# Nanobody design against a MoaD/ThiS family protein from Hellea

Target: MITILFFGNLGDIFPTMEISLPPSVITIEDLTLWLSENMFISEKTLLKKGNRISINKNIITGNVSLKDGDEIAFMSPLSGG

Starting nanobody, the first reference (numbered sequentially along the chain): QVQLQESGGGLVQAGESLRLSCAASGGTFTIAYMGWFRQAPGKEREFVASINSNGRTAYAMDFVKGRFTISRDNSKNTLYLQMNSLKPEDTAVYYCAAVVSYDVPGRRIYRGYWGQGTQVTVSS

Backbone model:
């Protein structure tokens, strides 16, 4: 079971989700593909320039492995205002 | 299983309006969010608009904002897209999509569903 959170403009659209981690989803790149195929959240939207990803409140770069209990956040930059 | 049925497509002249509908049925579920996508010939399917369970909306690109309005009727589990001032470049198959949640013991499960699509053709 993993938790997926969305902040900024992404959070205006998509709710916090708890999902059972499929056996084929091992890394963050696998997760983004799975979300595009199953939750209609395109990789283009998730990985737009300036967006950041955290796992368990730590900002990540690269293709990091996932495990049961992970909290993954997708964060778009907030516009001024 | 959840089924999504689009309606309201057709052939219209530029400057006219259409209202698309998408009815969700197929048991007991809660809609987490719904949206409209479109696919023009030779192009990839693209996001048009979405609305979540709290009524918050998002629209693709500024050029559709102001001409298109997404709304929903929770009593009928029905999503709408009001399309005004239609242009030939709006010609596409329009798809309804929904992510629903199911409560099971100890957790909430999410599933995504597509509709079959409805053709919108705008002639000049």
């Amino acid at each position: 079971m993993i938790t997926i959170l969305f902040f900024g403009n992404l959070g205006d659209i998509f709710p916090t989700m708890e999902i059972s981690l499929p056996p084929s989803v091992i890394t963050i790149e696998d997760l983004t593909l799975w979300l595009s195929e199953n939750m209609f959240i395109s990789e283009k939207t998730l990985l737009k320039k300036g967006n950041r990803i955290s796992i368990n409140k730590n900002i990540i770069t690269g293709n990091v492995s996932l495990k049961d209990g992970d909290e993954i956040a997708f964060m778009s930059p907030l516009s001024g205002g | 299983q959840v089924q999504l049925q689009e309606s309201g497509g057709g052939l219209v002249q530029a400057g006219e309006s259409l209202r698309l509908s998408c009815a969700a049925s197929g048991g007991t579920f809660t809609i987490a969010y719904m949206g409209w996508f479109r696919q023009a010939p030779g192009k990839e399917r693209e996001f048009v608009a979405s609305i979540n369970s709290n009524g918050r909306t998002a629209y693709a690109m500024d050029f559709v904002k102001g001409r298109f309005t997404i709304s929903r009727d929770n009593s009928k589990n029905t999503l709408y897209l009001q399309m005004n001032s239609l242009k030939p470049e709006d010609t596409a198959v329009y798809y309804c999509a929904a992510v629903v949640s199911y409560d099971v013991p100890g957790r909430r499960i999410y599933r995504g569903y597509w509709g079959q699509g409805t053709q919108v053709t705008v002639s000049s």

All structures and outcomes here come from prediction, and no binding was measured.

## Trial 1

How does R56A/Y110Q compare with the reference in predicted binding?

Result: Behind it. In the reference, the binder's Arg56 (CDR2) forms a salt bridge with target Asp12. Its Tyr110 (CDR3) rests against target Met17 and Met39 and hydrogen-bonds to the Thr16 backbone. With both the charge and the ring gone, the variant has no reliable placement, and either mutation could be responsible.

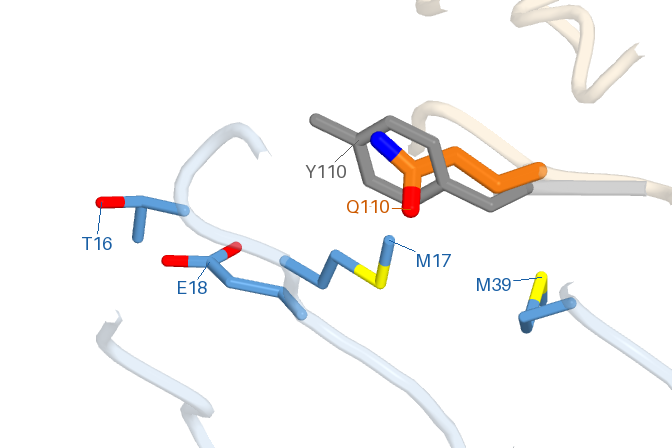
Y110Q near target Thr16, Met17, Glu18 and Met39, with the old side chain gray, the new one orange and target residues blue. Each close-up shows one of several predicted models, with close polar atoms joined by dashes; the text follows the consensus of the predictions, so the two can differ.

## Trial 2

Is G112N predicted to be the better binder?

Result: No, predicted worse. The binder's Gly112, in CDR3, only grazes target Asn38 and Phe40, and asparagine leaves the pose uncertain. There may be little room for a side chain here.

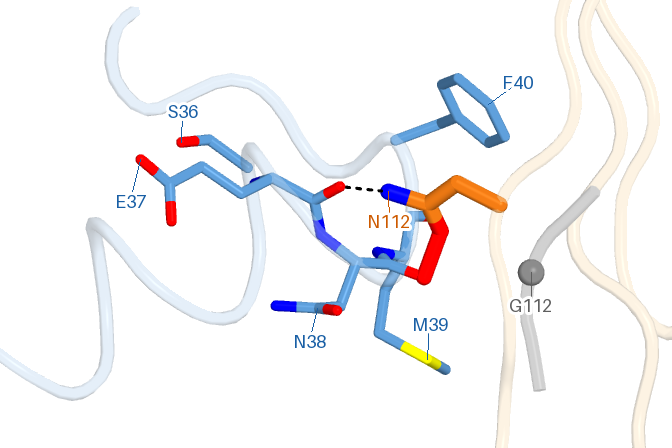
G112N beside target residues Ser36 to Phe40.

## Trial 3

Is G112V expected to harm or help the complex?

Result: Harm it. Hydrophobic valine also yields no dependable pose, so polarity alone is an unlikely explanation. The binder may need glycine's small size or backbone freedom beside target Asn38 and Phe40.

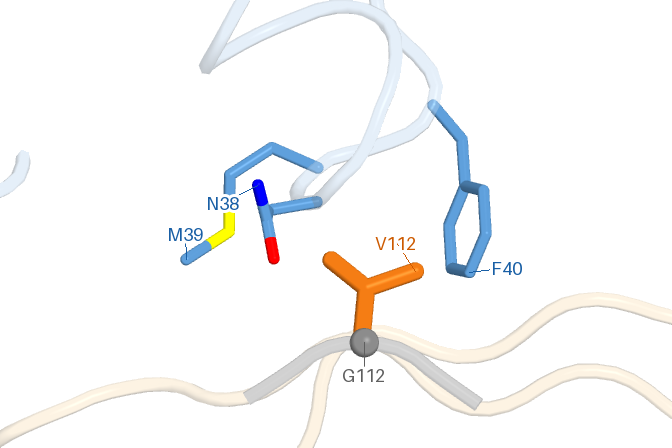
G112V laid onto the reference pose, with target Asn38, Met39 and Phe40.

## Trial 4

Where does A98L/V99L stand against the reference in predicted binding?

Result: Behind it. In the binder's CDR3, Ala98 brushes target Phe40, while Val99 sits against Met39 and Phe40. The leucine variant cannot be placed with confidence. Crowding is plausible, though the two mutations are not separated.

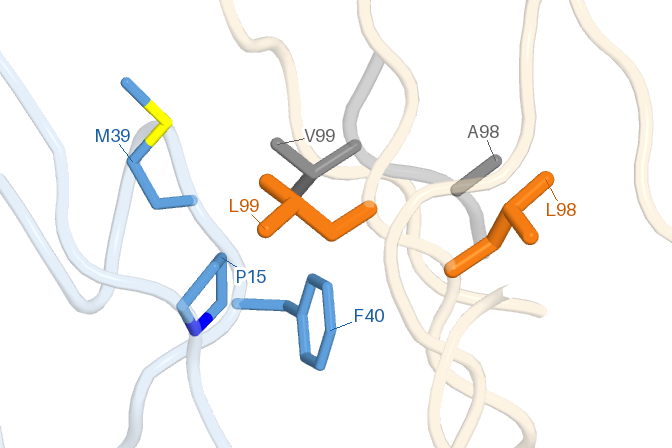
A98L/V99L with target Pro15, Met39 and Phe40.

## Trial 5

Should R107E/G112I bind better, according to the prediction?

Result: No, worse. The binder's Arg107 (CDR3) lies against target Met1 in the reference. The variant reverses that charge, puts a branched side chain on residue 112 and has no clear pose. This fits the earlier Gly112 results, but Glu107 may contribute.

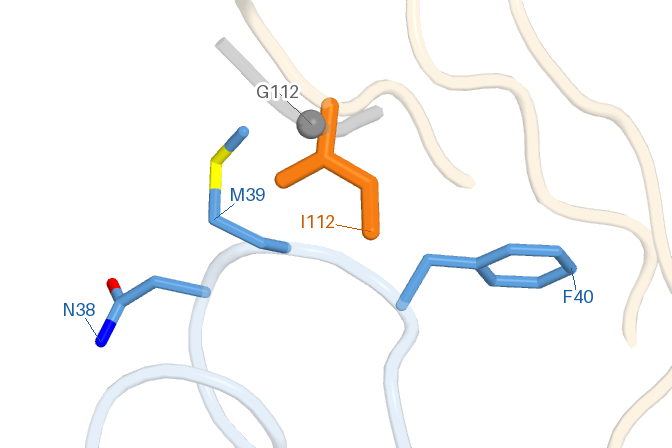
G112I with target Asn38, Met39 and Phe40.

## Trial 6

Is A97S harmful or helpful to the modelled complex?

Result: Harmful. The methyl group of binder Ala97 (CDR3) meets target Phe40, and with serine the placement becomes unreliable. A hydroxyl is probably costly to bury against this nonpolar ring.

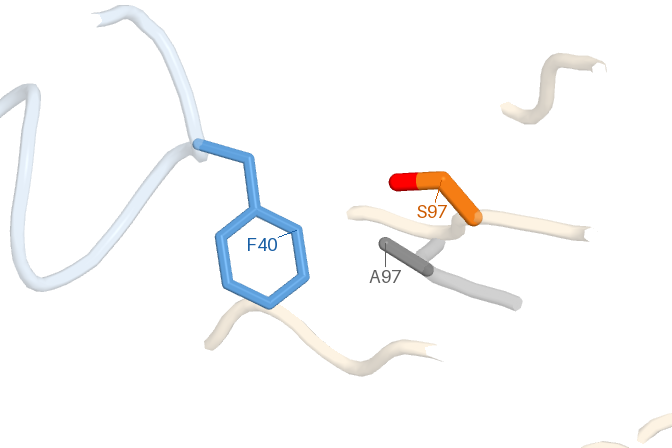
A97S beside target Phe40.

## Trial 7

How does Y110D stack up against the reference on predicted binding?

Result: Behind it, with no settled pose. Aspartate is short and charged, so it seems a poor substitute for a binder tyrosine that covers target Met17 and Met39 and bonds to the Thr16 backbone.

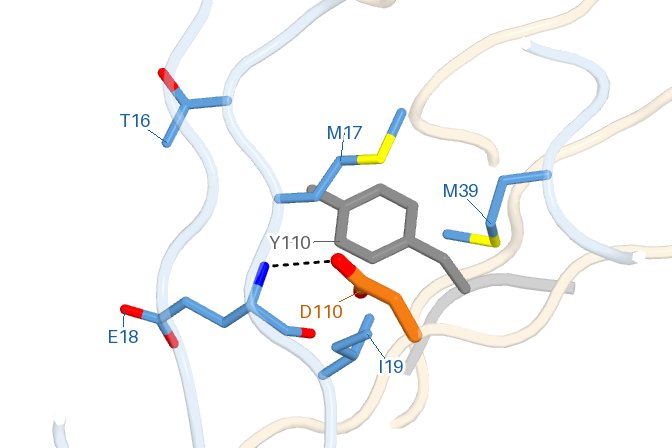
Y110D with target Thr16, Met17, Glu18, Ile19 and Met39.

## Trial 8

Is V99F/Y110L predicted to be the stronger binder?

Result: No, predicted weaker, and its pose is uncertain. Both binder positions stay hydrophobic, but their shapes change. Phenylalanine may be too large against target Met39 and Phe40, or leucine may miss the flat ring and hydroxyl of Tyr110.

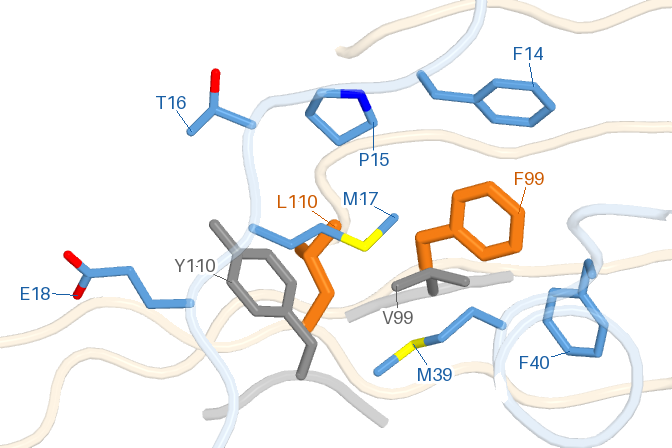
V99F/Y110L with target residues Phe14 to Glu18, Met39 and Phe40.

## Trial 9

Does Y110S harm or help the predicted complex?

Result: It harms it. Serine keeps a hydroxyl on the binder but lacks the reach and surface that tyrosine offers target Thr16, Met17 and Met39. No trustworthy pose emerges. Since every mutation so far has unsettled the pose, the starting interface may simply be fragile.

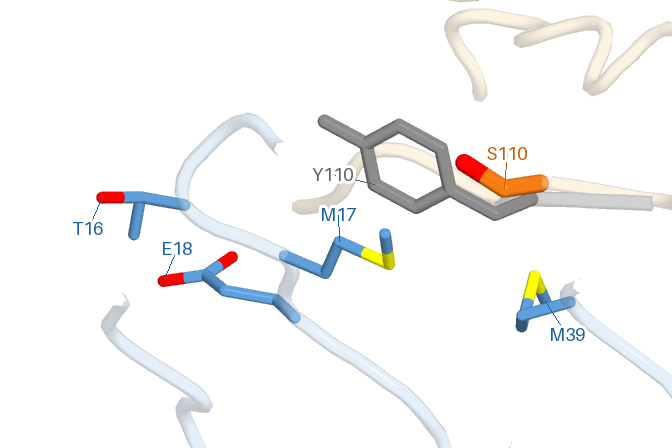
Y110S laid onto the reference pose, with target Thr16, Met17, Glu18 and Met39.

## Trial 10

How does S50M compare with the reference in predicted binding?

Result: Far ahead of it. The binder's Ser50 (CDR2) makes only glancing contact with target Ile13, whereas methionine reaches Phe14 and Phe40. Its long, nonpolar side chain probably fills space beside these rings. Binder Thr57 now touches target Asp12, and the Arg56 salt bridge disappears, so that bridge seems dispensable. S50M becomes the reference.

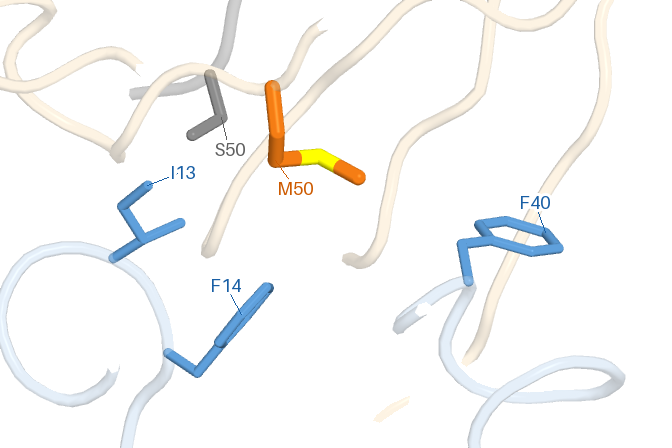
S50M with target Ile13, Phe14 and Phe40.

## Trial 11

Is A98R predicted to be the better binder?

Result: No, predicted far worse, with no convincing pose. Binder Ala98 hardly meets target Phe40, so lost contacts do not explain this. A large, charged side chain may disturb the base of CDR3.

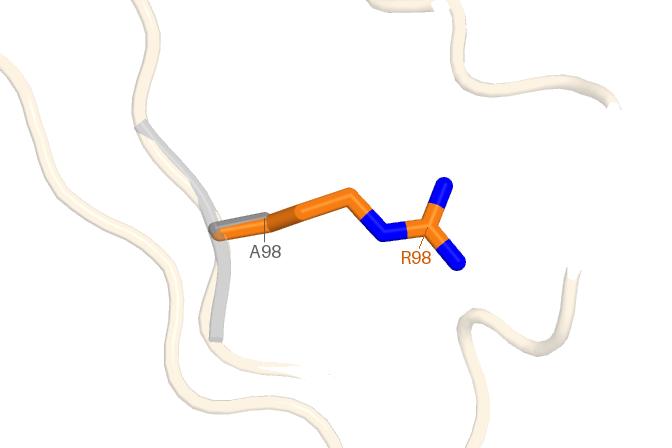
A98R laid onto the reference pose, with no target residue close enough to be drawn.

## Trial 12

Is R56S/A58L expected to harm or help the complex?

Result: Help it. Binder Arg56 no longer has a stable partner, while Ser56 settles against target Asp12. Also in CDR2, Ala58 now only skims target Ile13, and Leu58 covers both Ile13 and Phe14, plausibly extending the hydrophobic contact.

Binder Asn52 gains a hydrogen bond to the target's Ile13 backbone, while binder Tyr33 and Thr57 lose touch with Ile41 and Asp12, respectively. The gain belongs to the pair of mutations, and both enter the reference.

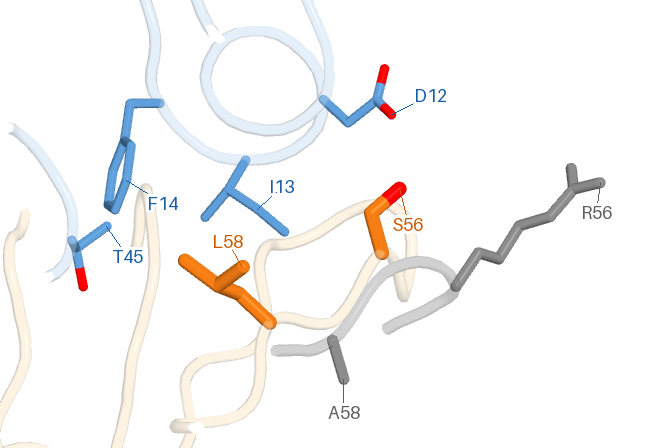
R56S/A58L with target Asp12, Ile13, Phe14 and Thr45.

## Trial 13

Where does Y33G stand against the reference in predicted binding?

Result: Far behind it. The binder's Tyr33 (CDR1) nestles among target Phe14, Pro15, Met17 and Met39 and hydrogen-bonds to the Met39 backbone. Glycine removes the whole side chain and leaves the pose unresolved, suggesting that this ring anchors the interface.

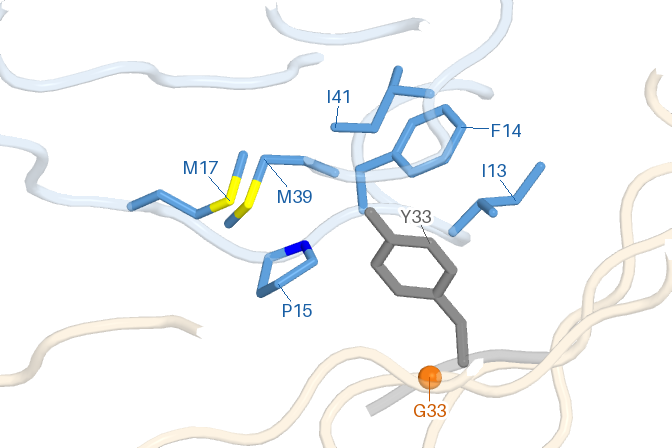
Y33G with target Ile13, Phe14, Pro15, Met17, Met39 and Ile41.

## Trial 14

Is M50H/R111E predicted to be the stronger binder?

Result: No, predicted comparable. Binder Met50 touches target Ile13, Phe14 and Phe40 only lightly in the current reference. His50 presses against both phenylalanines and hydrogen-bonds to the Phe40 backbone. Binder residue 111 (CDR3) stays at the fringe of target Met39 with either charge.

Binder Tyr33 regains target Ile41, but binder Asn52 loses its bond to Ile13. Gains and losses may cancel, and the reference stays.

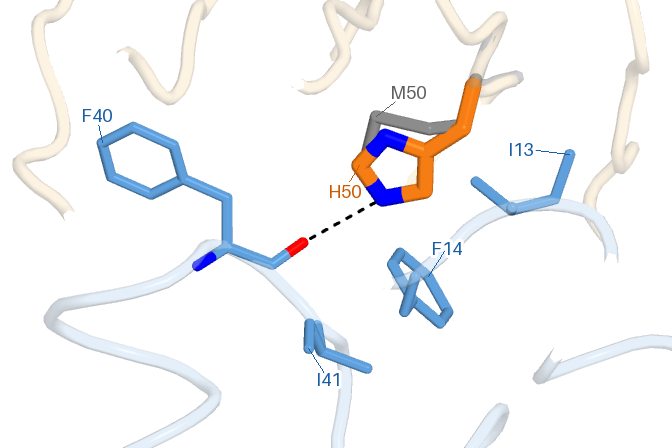
M50H with target Ile13, Phe14, Phe40 and Ile41.

## Trial 15

Is M50H/N52G harmful or helpful to the modelled complex?

Result: Helpful. Binder His50 again bonds to the target's Phe40 backbone and lies against Phe14 and Phe40, now reaching Ile13 too. Binder Asn52 (CDR2) contacts target Ile13 and bonds to the Asp12 and Ile13 backbones, whereas Gly52 gives up those bonds and only grazes Ile13.

Binder Tyr33 gains contact with target Ile13 and Ile41, so glycine may let the rings settle closer. Neither mutation is tested alone, and both join the reference.

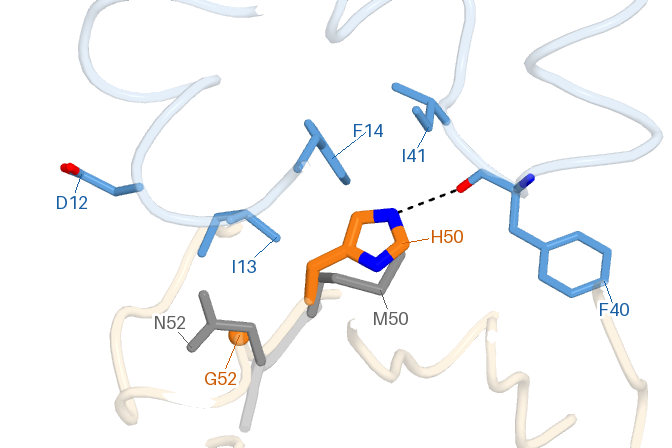
M50H/N52G with target Asp12, Ile13, Phe14, Phe40 and Ile41.

## Trial 16

How does L58A/Y113I stack up against the reference on predicted binding?

Result: Far behind it. Binder Leu58 covers target Ile13 and Phe14, but alanine just brushes Ile13. Binder Tyr33 also loses target Ile13 and Met17. Binder residue 113 (CDR3) has only marginal contact with target Phe40 before and after. The contacts point toward the loss of leucine, though Y113I could also matter.

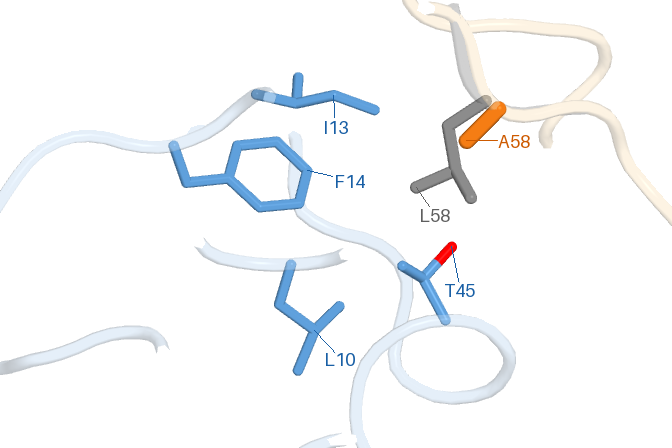
L58A with target Leu10, Ile13, Phe14 and Thr45.

## Trial 17

Should Y33I/G112L bind better, according to the prediction?

Result: No, far worse, and without a reliable pose. Isoleucine lacks the ring that binder Tyr33 sets among target Ile13, Phe14, Pro15, Met17 and Ile41, and the hydroxyl for bonding to Met39. Leu112 adds bulk near target Asn38, Met39 and Phe40. Both positions have been sensitive alone, so either may account for the drop.

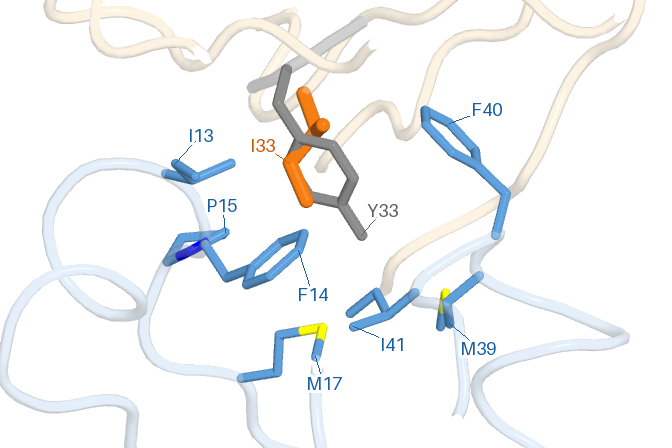
Y33I with target Ile13, Phe14, Pro15, Met17, Met39, Phe40 and Ile41.

## Trial 18

Does G52L/Y113F harm or help the predicted complex?

Result: It harms it greatly. Binder Gly52 and Tyr113 only skim target Ile13 and Phe40, respectively, yet the variant has no credible placement. Leucine may crowd Ile13 or strain CDR2, but the loss of the Tyr113 hydroxyl cannot be ruled out.

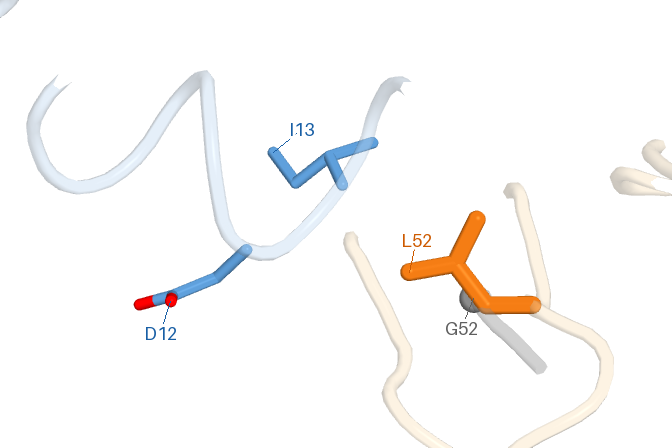
G52L with target Asp12 and Ile13.

## What the predictions favor

The best design is the variant from trial 15, carrying S50H/N52G/R56S/A58L. It is predicted to bind far better than the start, with a confidently modelled interface.

Final nanobody: QVQLQESGGGLVQAGESLRLSCAASGGTFTIAYMGWFRQAPGKEREFVAHIGSNGSTLYAMDFVKGRFTISRDNSKNTLYLQMNSLKPEDTAVYYCAAVVSYDVPGRRIYRGYWGQGTQVTVSS

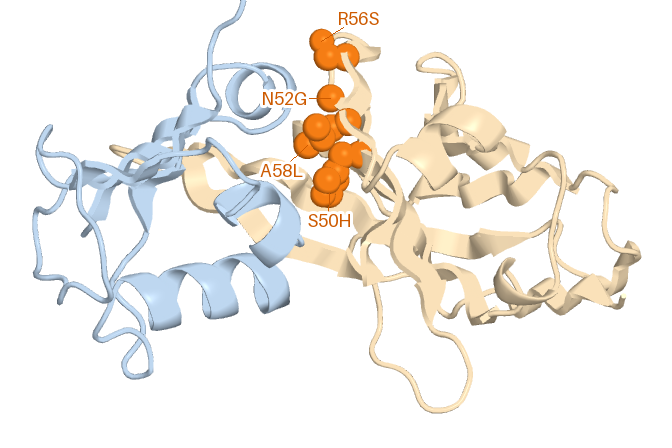
The final complex, with the target pale blue, the binder pale orange and the side chains that differ from the start as orange spheres.

The predictions favor covering the target's hydrophobic patch of Ile13, Phe14, Pro15, Met17, Met39 and Phe40, with hydrogen bonds to the loop backbone around it. Binder Tyr33 and Tyr110 each provide both a ring and such a bond. Target Phe40 is surrounded by the binder's compact, nonpolar Ala97 and Val99 and its framework Phe37 and Trp114.

In the binder's CDR2, the predictions favor methionine or histidine at 50, reaching toward target Phe14 and Phe40, and leucine at 58 over Ile13 and Phe14. Small residues at 52 and 56 suit this arrangement, although each arrives with another mutation. A salt bridge to target Asp12 appears unnecessary.

The predictions weigh against replacing Tyr33 or Tyr110 with smaller residues, making Ala97 polar, or adding bulk at 98 or 112. Larger hydrophobic residues at 52 and 99 also fare poorly, though only paired mutations test them.